# Shaping a nanobody against nucleoside diphosphate kinase

The target, nucleoside diphosphate kinase: MEKTFLMVKPDGVQRAFIGEIVARFEKKGFQLVGAKLMQVTPEIAGQHYAEHTEKPFFGELVDFITSGPVFAMVWQGEGVVDTARNMMGKTRPHEAAPGTIRGDFGVTVAKNIIHGSDSLESAEREIAIFFKEEELVDYSKLMNEWIY

The starting nanobody: QVQLVESGGGLVQAGGSLRLSCAASGNIDGIYVTGWYRQTPGSQRELVATIGYGGTGKAGNTNYVDSVKGRFTISGDNAKNTVYLQMSSLKPEDTAVYYCNLYLFIDDNGKDDEYWGQGTQVTVSS

Structure prediction before any mutation:
């Protein structure tokens, strides 16, 4: 079943949005299979932002994502990659619809609360960067027959 | 969408000072780096100085090419969307067209934009 990587960024953690965000994805019917509060190291940030290594703003990206703890998560469900991004809202919070995380709580692009993988390929890569295999939990979600 | 307009160039004698300004218009919400490059005829554009604007609430990182350290200072005025290059102890070697530049990171998917000004001439006479 499809998995995605979501991460509450340092601004989202400091603003105490972890519980709200987790609740939204649970209520949607997605299965949590990994979660941890962690400090992103420059090495992990470099892997995550690898395609931006040569960009002038790379240092600012690394400084931000390492400026405080993040809450990293892996969610599972049908179409979870696309659905999670719809639930997050547009990158620019002033363009994000009410009812989305960014539309309800975000103000600026730089502090837009949450990251979510943009494709299944990106999700597989990002999960491998942030989680060891032993940190993911394989379990049956008994309520799936009521959701799918 | 973002437009950059340089000003403050001109003719100055060696040892003198100039302040370059780069006014940005348009939507620059995000993580970005702005700064100054310079170019003489027949050469590639050379980095002079940059200043970063992240989401951390701290003053951004500054970087300078070695040839201008101690002589040039980059600073910003966020209220005016303007970045400045204070140039002092100018040398004839500093003669060039100076370009303002902005690299803007727009989204989590690595989408970014790059903007350049039209340039302002700085001429340092001996």
């Amino acid at each position: 079943m499809e998995k995605t990587f979501l991460m509450v960024k340092p601004d989202g953690v400091q603003r105490a949005f972890i519980g709200e965000i987790v609740a939204r994805f649970e209520k949607k019917g997605f299965q949590l299979v990994g979660a941890k509060l962690m400090q992103v190291t420059p090495e992990i940030a470099g892997q995550h932002y690898a395609e931006h290594t040569e960009k002038p703003f790379f240092g600012e990206l690394v400084d931000f994502i390492t400026s405080g703890p993040v809450f990293a998560m892996v969610w599972q469900g049908e179409g979870v990659v696309d659905t999670a991004r719809n639930m997050m809202g547009k990158t620019r919070p002033h363009e994000a619809a009410p009812g989305t995380i960014r539309g309800d709580f975000g103000v600026t692009v730089a502090k837009n609360i949450i990251h979510g993988s943009d494709s299944l390929e990106s999700a597989e890569r990002e999960i491998a960067i942030f989680f060891k295999e032993e940190e993911l939990v394989d379990y049956s979600k008994l309520m799936n027959e009521w959701i799918y | 969408q973002v437009q950059l307009v340089e000003s403050g160039g001109g003719l100055v004698q060696a040892g003198g000072s100039l302040r370059l300004s780069c006014a940005a218009s348009g939507n620059i919400d995000g993580i970005y780096v702005t700064g100054w490059y310079r170019q003489t005829p027949g050469s590639q554009r050379e980095l002079v100085a940059t200043i970063g604007y992240g989401g951390t609430g701290k003053a951004g990182n500054t970087n300078y090419v070695d040839s201008v350290k101690g002589r040039f200072t980059i600073s910003g005025d966020n209220a005016k969307n303007t970045v400045y290059l204070q140039m002092s102890s100018l040398k004839p070697e500093d003669t060039a067209v100076y370009y303002c530049n902005l690299y803007l990171f727009i989204d989590d998917n690595g989408k970014d934009d790059e903007y350049w000004g039209q340039g302002t001439q700085v001429t340092v006479s001996s």

Residues are numbered sequentially along each chain, not by an antibody scheme. All structures and binding outcomes here are computed, and none is measured.

At the outset, the nanobody covers a largely helical stretch of the target carrying Pro56, Phe57, Glu60, Leu61 and Phe64. CDR1 and CDR2 also touch the target loop from Thr108 to Lys111, while CDR3 reaches the target's Lys9, His115 and Asp118. This design is the first running best.

## 1. D107S

Is D107S, in CDR3, likely to strengthen binding?

Result: No, it is probably neutral. The binder's Asp107 rests against the target's Thr91, whereas serine only grazes Thr91 and Val109. The acid therefore seems to contribute little. The starting design remains the running best.

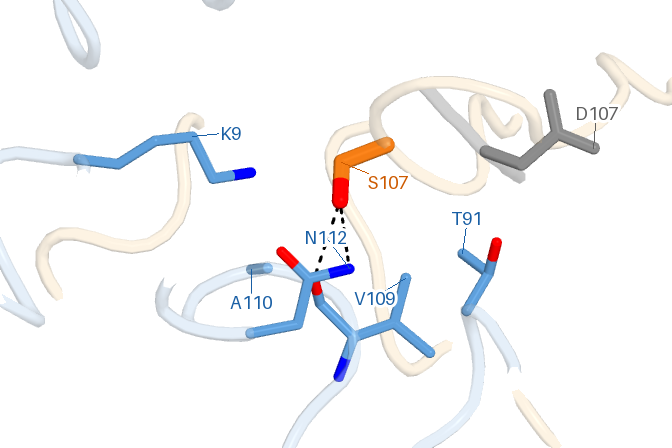
D107S near the target's Thr91 and Val109, with the old side chain gray, the new one orange and target residues blue. These views use one predicted model apiece and draw its polar contacts as dashes; some don't hold up in repeat predictions, and the text doesn't count them.

## 2. G55A

Before G55A goes on an order sheet, is this CDR2 substitution expected to hurt binding?

Result: No, it is predicted to help. The binder's Gly55 makes a backbone hydrogen bond to the target's Lys111. Alanine instead nestles against Lys111 and Phe64, taking over the Phe64 contact from the binder's Thr56. A methyl group plausibly suits this surface of aromatic ring and lysine chain. G55A is carried forward.

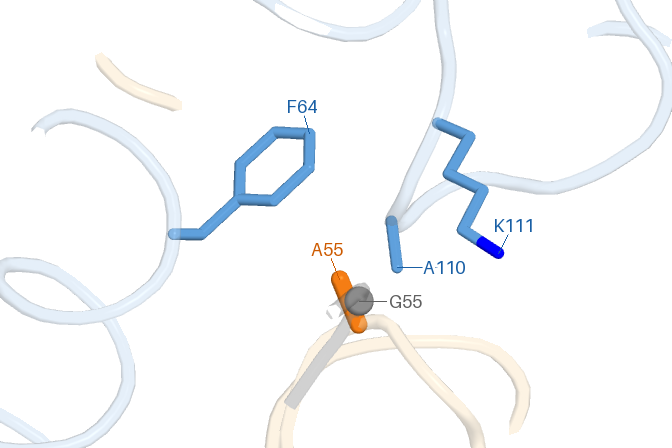
G55A beside the target's Phe64, Ala110 and Lys111.

## 3. Y103Q, N109Y, K111N

What is the expected outcome of Y103Q, N109Y and K111N, all in CDR3?

Result: Binding is likely improved over the running best. Gln103 keeps the tyrosine's contacts with the target's Pro56 and Phe57, and binder position 111 stays marginal. Asn109 touches the target's Asp118 and hydrogen-bonds to Arg85. Tyr109 gives up Arg85 but spreads across His115, Ser117, Asp118, Ser122 and Glu126, hydrogen-bonding to His115, Glu126 and the Asp118 backbone.

That broader contact may help, but no substitution is isolated. All three join the running best.

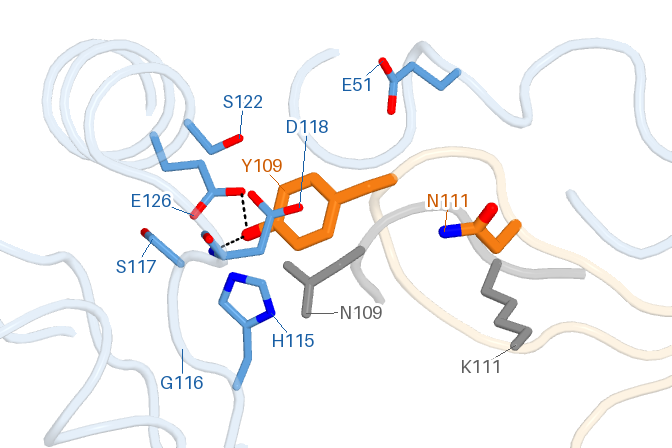
N109Y and K111N with the target's His115, Asp118, Ser122 and Glu126.

## 4. V33K, A55D, F105M

Do V33K, A55D and F105M, one in each CDR, make a weaker binder?

Result: Yes, a far weaker one is predicted. The pose shifts. Lys33 loses valine's hold on the target's Pro56 and Phe57, and Asp55 loses alanine's on Phe64 and Lys111. Met105 keeps Phe57 but trades His52 and Leu61 for Ala110. Charges on largely nonpolar patches are a plausible cause, though the effects cannot be separated. The mutant is dropped.

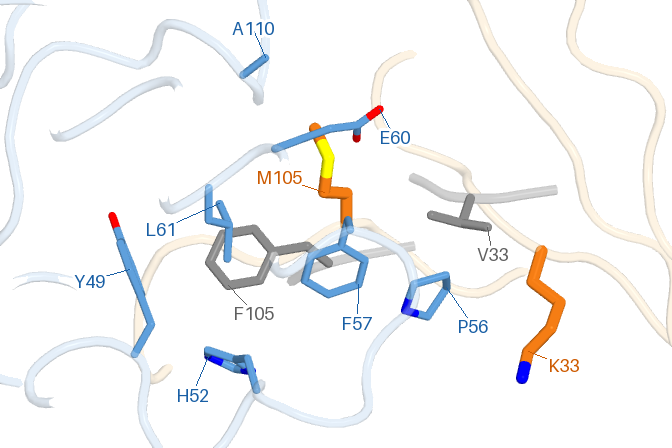
V33K and F105M near the target's Pro56, Phe57, Leu61 and Ala110.

## 5. V33A, F105V

After V33A in CDR1 and F105V in CDR3, how well does the nanobody bind?

Result: Probably better than before. Ala33 still meets the target's Pro56 and Phe57, and Val105 keeps Phe57 and Leu61 while releasing His52. The binder's Thr50 now reaches Pro56, and its framework residue Asn61 gains contact with the target's Glu60. Together, the smaller side chains may let the surfaces settle closer. Both are carried forward.

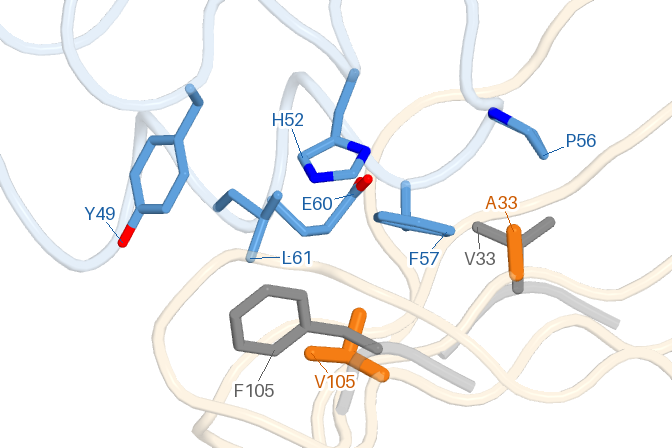
V33A and F105V facing the target's Pro56, Phe57 and Leu61.

## 6. Y32E, D107N

Are Y32E in CDR1 and D107N in CDR3 likely to strengthen binding?

Result: No, they probably weaken it greatly. The mutant cannot be placed reliably on the target. In the running best, Tyr32 only brushes the target's Phe57, and Asp107 its Thr91, so contacts do not explain the loss. The earlier tolerance of serine at 107 casts suspicion on Y32E without isolating it. Neither is kept.

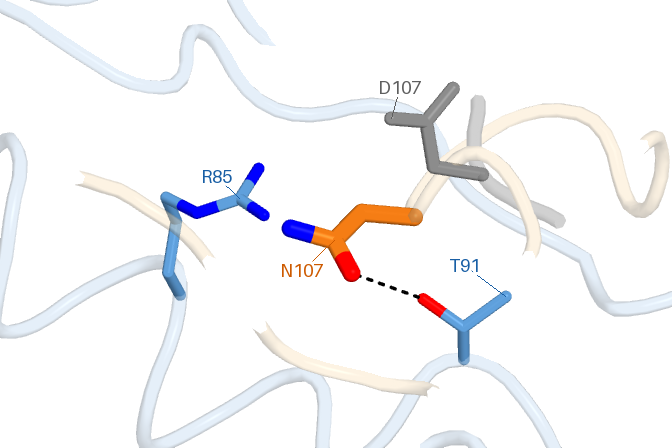
D107N near the target's Arg85 and Thr91.

## 7. G110T

Is G110T, in CDR3, expected to hurt binding?

Result: Yes, predicted binding suffers badly. The binder's Gly110 lies just off the target's Tyr49, His52, Phe57 and Leu61, and with threonine no dependable pose emerges. A branched side chain may not fit, or the loop may need a backbone shape that favors glycine. Gly110 stays.

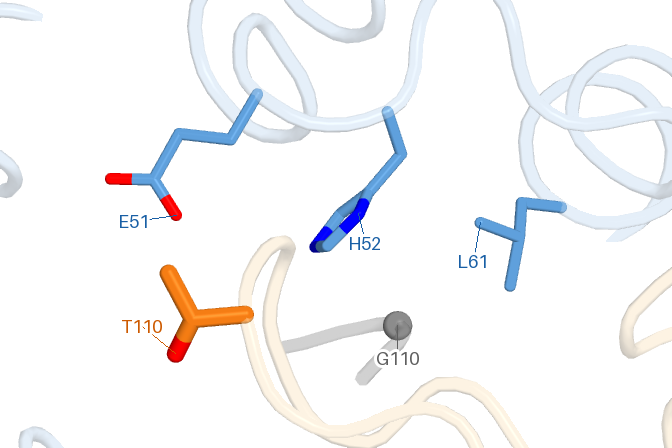
G110T laid onto the earlier pose, with the target's Glu51, His52 and Leu61.

## 8. A33I

What is the expected outcome of A33I, in CDR1?

Result: Binding is likely much impaired. Isoleucine touches the target's Pro56 and Phe57 just as alanine does, but the binder's Thr50 loses Pro56 and its Asn61 loses hydrogen bonding to Glu60. Valine is accommodated here in earlier designs, so isoleucine may be just bulky enough to prop the surfaces apart. Ala33 stays.

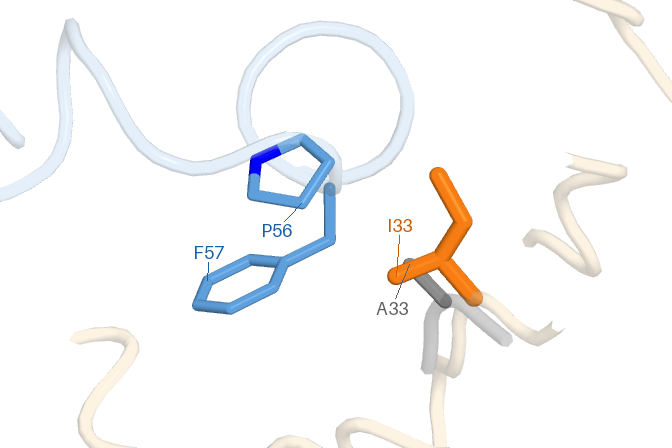
A33I against the target's Pro56 and Phe57.

## 9. T50I

Does T50I, in CDR2, make a weaker binder?

Result: Yes, much weaker by prediction. The binder's Thr50 leans on the target's Pro56, while isoleucine finds no lasting partner. The binder's Ile31 also leaves Glu60 and Leu61, and its Ala55 leaves Phe64. The larger side chain seems to disturb how the whole face sits. The running best is unchanged.

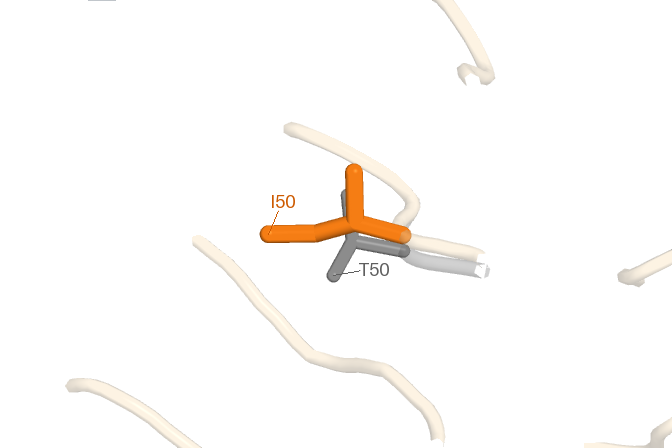
T50I with the old binder laid onto the new pose and no target residue close enough to be drawn.

## 10. G52L

After G52L, in CDR2, how well does the nanobody bind?

Result: Probably far less well. The binder's Gly52 only skims the target's Glu60, yet the leucine mutant has no credible pose. A glycine with little contact may matter because it leaves room for the target's helix. The substitution is discarded.

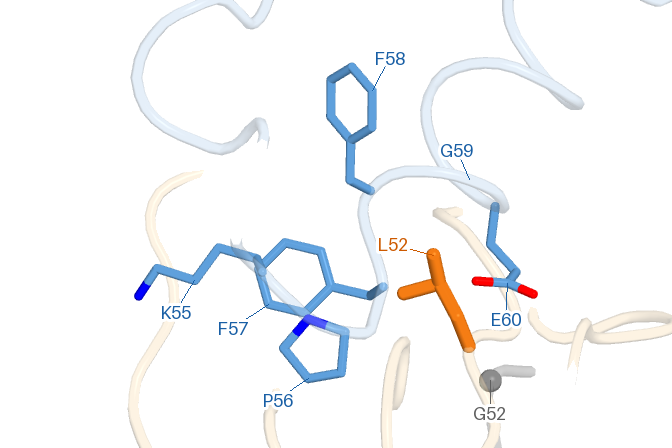
G52L laid onto the earlier pose, with the target's Pro56, Phe57 and Glu60.

## 11. G30H

Is G30H, in CDR1, likely to strengthen binding?

Result: No, it probably weakens it sharply. Histidine presses on the target's Val109, which glycine only approaches. However, the binder's Asp29 loses Thr108 and its hydrogen bond to the Val109 backbone, pairing with Arg92 instead, and its Ile31 loses Glu60. The new contact apparently costs CDR1 its original fit. Gly30 stays.

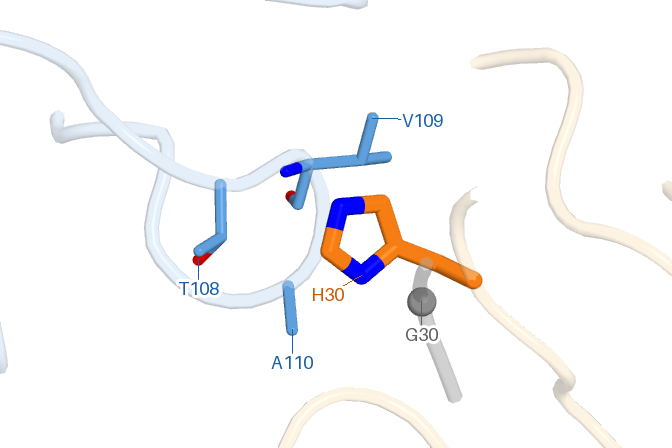
G30H beside the target's Thr108, Val109 and Ala110.

## 12. Q103N, Y109N

Are Q103N and Y109N, both in CDR3, expected to hurt binding?

Result: No, the prediction is essentially neutral. Asn103 still touches the target's Pro56 and Phe57. Asn109 gives up tyrosine's contacts with His115 and Glu126, but keeps the backbone hydrogen bond to His52 and bonds to Asp118. The ring thus looks dispensable here, a caution against crediting it for the gain in mutant 3. The running best stands.

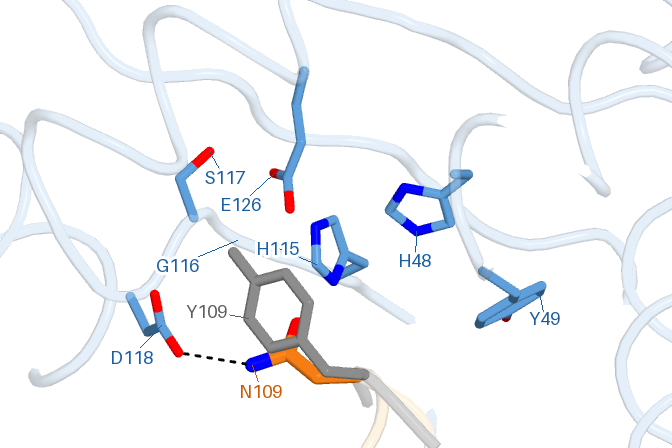
Y109N with the target's His115, Asp118 and Glu126.

## 13. D29E, L104A, D108H

What is the expected outcome of D29E in CDR1 with L104A and D108H in CDR3?

Result: Binding is likely severely impaired. The binder's Asp108 forms salt bridges with the target's Lys9 and Arg102 and a hydrogen bond with Asn112, all of which histidine loses. The longer Glu29 loses aspartate's bond to the target's Val109 backbone, while binder position 104 has little contact either way. Losing an acid from a positively charged site is a plausible cause, though not an isolated one. None is kept.

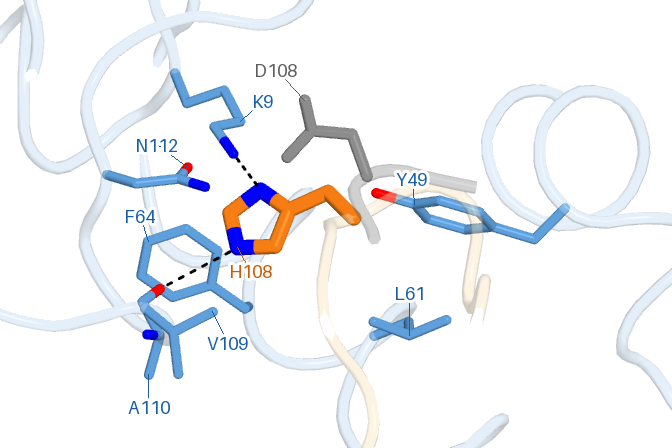
D108H near the target's Lys9, Tyr49 and Asn112.

## 14. G52F

Does G52F, in CDR2, make a weaker binder?

Result: Yes, it is modelled as far weaker. Replacing the glycine beside the target's Glu60 again leaves no trustworthy pose. Leucine and phenylalanine both suggest there is no room for bulk, though small side chains are untested. Gly52 stays.

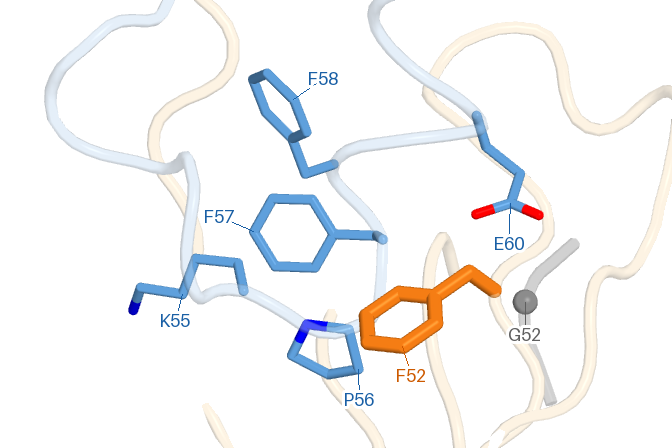
G52F laid onto the earlier pose, with the target's Pro56, Phe57 and Glu60.

## 15. A33S, V105I, Y109P

After A33S in CDR1 with V105I and Y109P in CDR3, how well does the nanobody bind?

Result: Probably much less well. Ser33 and Ile105 keep their predecessors' partners. Pro109 lies against the target's His48, Tyr49 and His115 but loses hydrogen bonding to Asp118 and Glu126, and the binder's Asp108 lets go of Asn112 and His115. Proline's rigid backbone may distort the loop, but the other substitutions could contribute. The mutant is dropped.

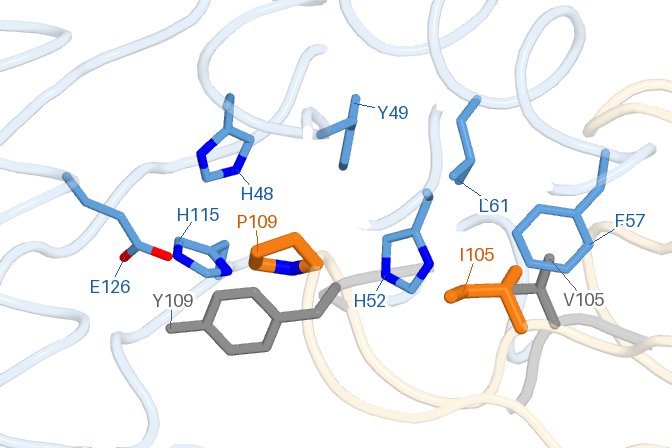
V105I and Y109P with the target's His48, Tyr49, Phe57, Leu61 and His115.

## 16. I106K, N111Q

Are I106K and N111Q, both in CDR3, likely to strengthen binding?

Result: No, they probably weaken it substantially. The binder's Ile106 and Asn111 hardly reach the target's Thr91 and His52, respectively. Lys106 now meets Phe57, and Gln111 touches Asp118 and bonds to His52 through its backbone. These contacts belong to a different pose, so they do not simply add to the old interface. Neither substitution is kept.

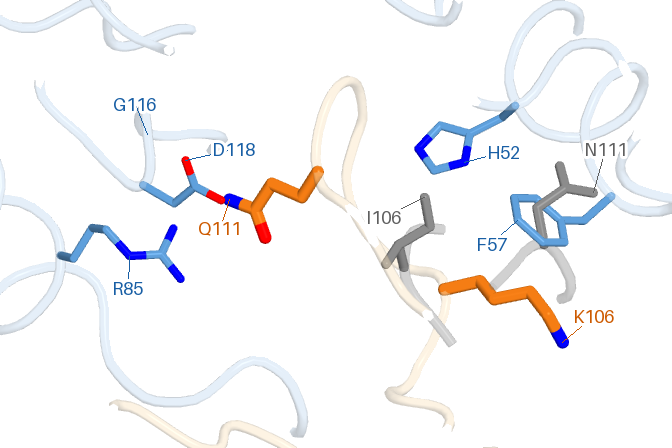
I106K and N111Q with the old binder laid onto the new pose, near the target's His52, Phe57 and Asp118.

## What this target wants

The overall best is mutant 5, carrying V33A, G55A, Y103Q, F105V, N109Y and K111N. It is predicted to bind far better than the start, with a confidently modelled interface.

Its sequence: QVQLVESGGGLVQAGGSLRLSCAASGNIDGIYATGWYRQTPGSQRELVATIGYGATGKAGNTNYVDSVKGRFTISGDNAKNTVYLQMSSLKPEDTAVYYCNLQLVIDDYGNDDEYWGQGTQVTVSS

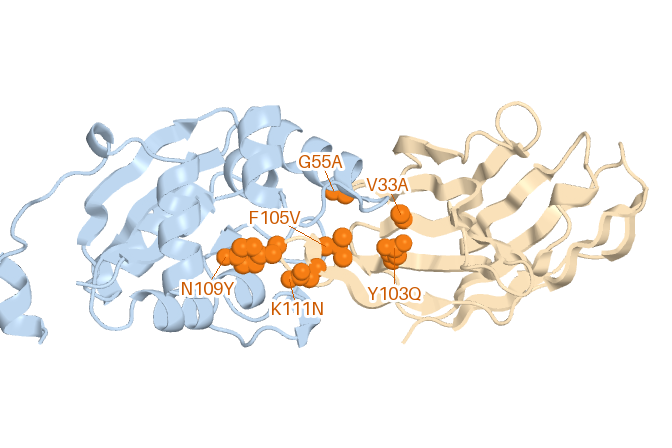
The final complex, with the target pale blue, the binder pale orange and side chains that differ from the start as orange spheres.

The predictions favor compact side chains over the target's Pro56, Phe57 and Leu61. The binder's Ala33, Thr50 and Val105 fill that role, flanked by Ile31 and by glutamine or asparagine at 103. Its Ala55 adds a small nonpolar contact with the target's Phe64 and Lys111, the only gain traced to a single substitution.

Around this core, the favored design keeps matched polar contacts: binder Asp108 with target Lys9 and Arg102, binder Asp112 with target Lys55, binder Asp29 with the target's Val109 backbone, and binder Asn61 with target Glu60. At binder position 109, tyrosine and asparagine both hydrogen-bond to the target's Asp118 and both appear acceptable.

The predictions disfavor isoleucine at binder positions 33 and 50, and every replacement tried for the glycines at 30, 52 and 110. Charges at 32, 33, 55 or 106, proline at 109 and loss of the acid at 108 are also suspect, though each is seen only alongside other substitutions.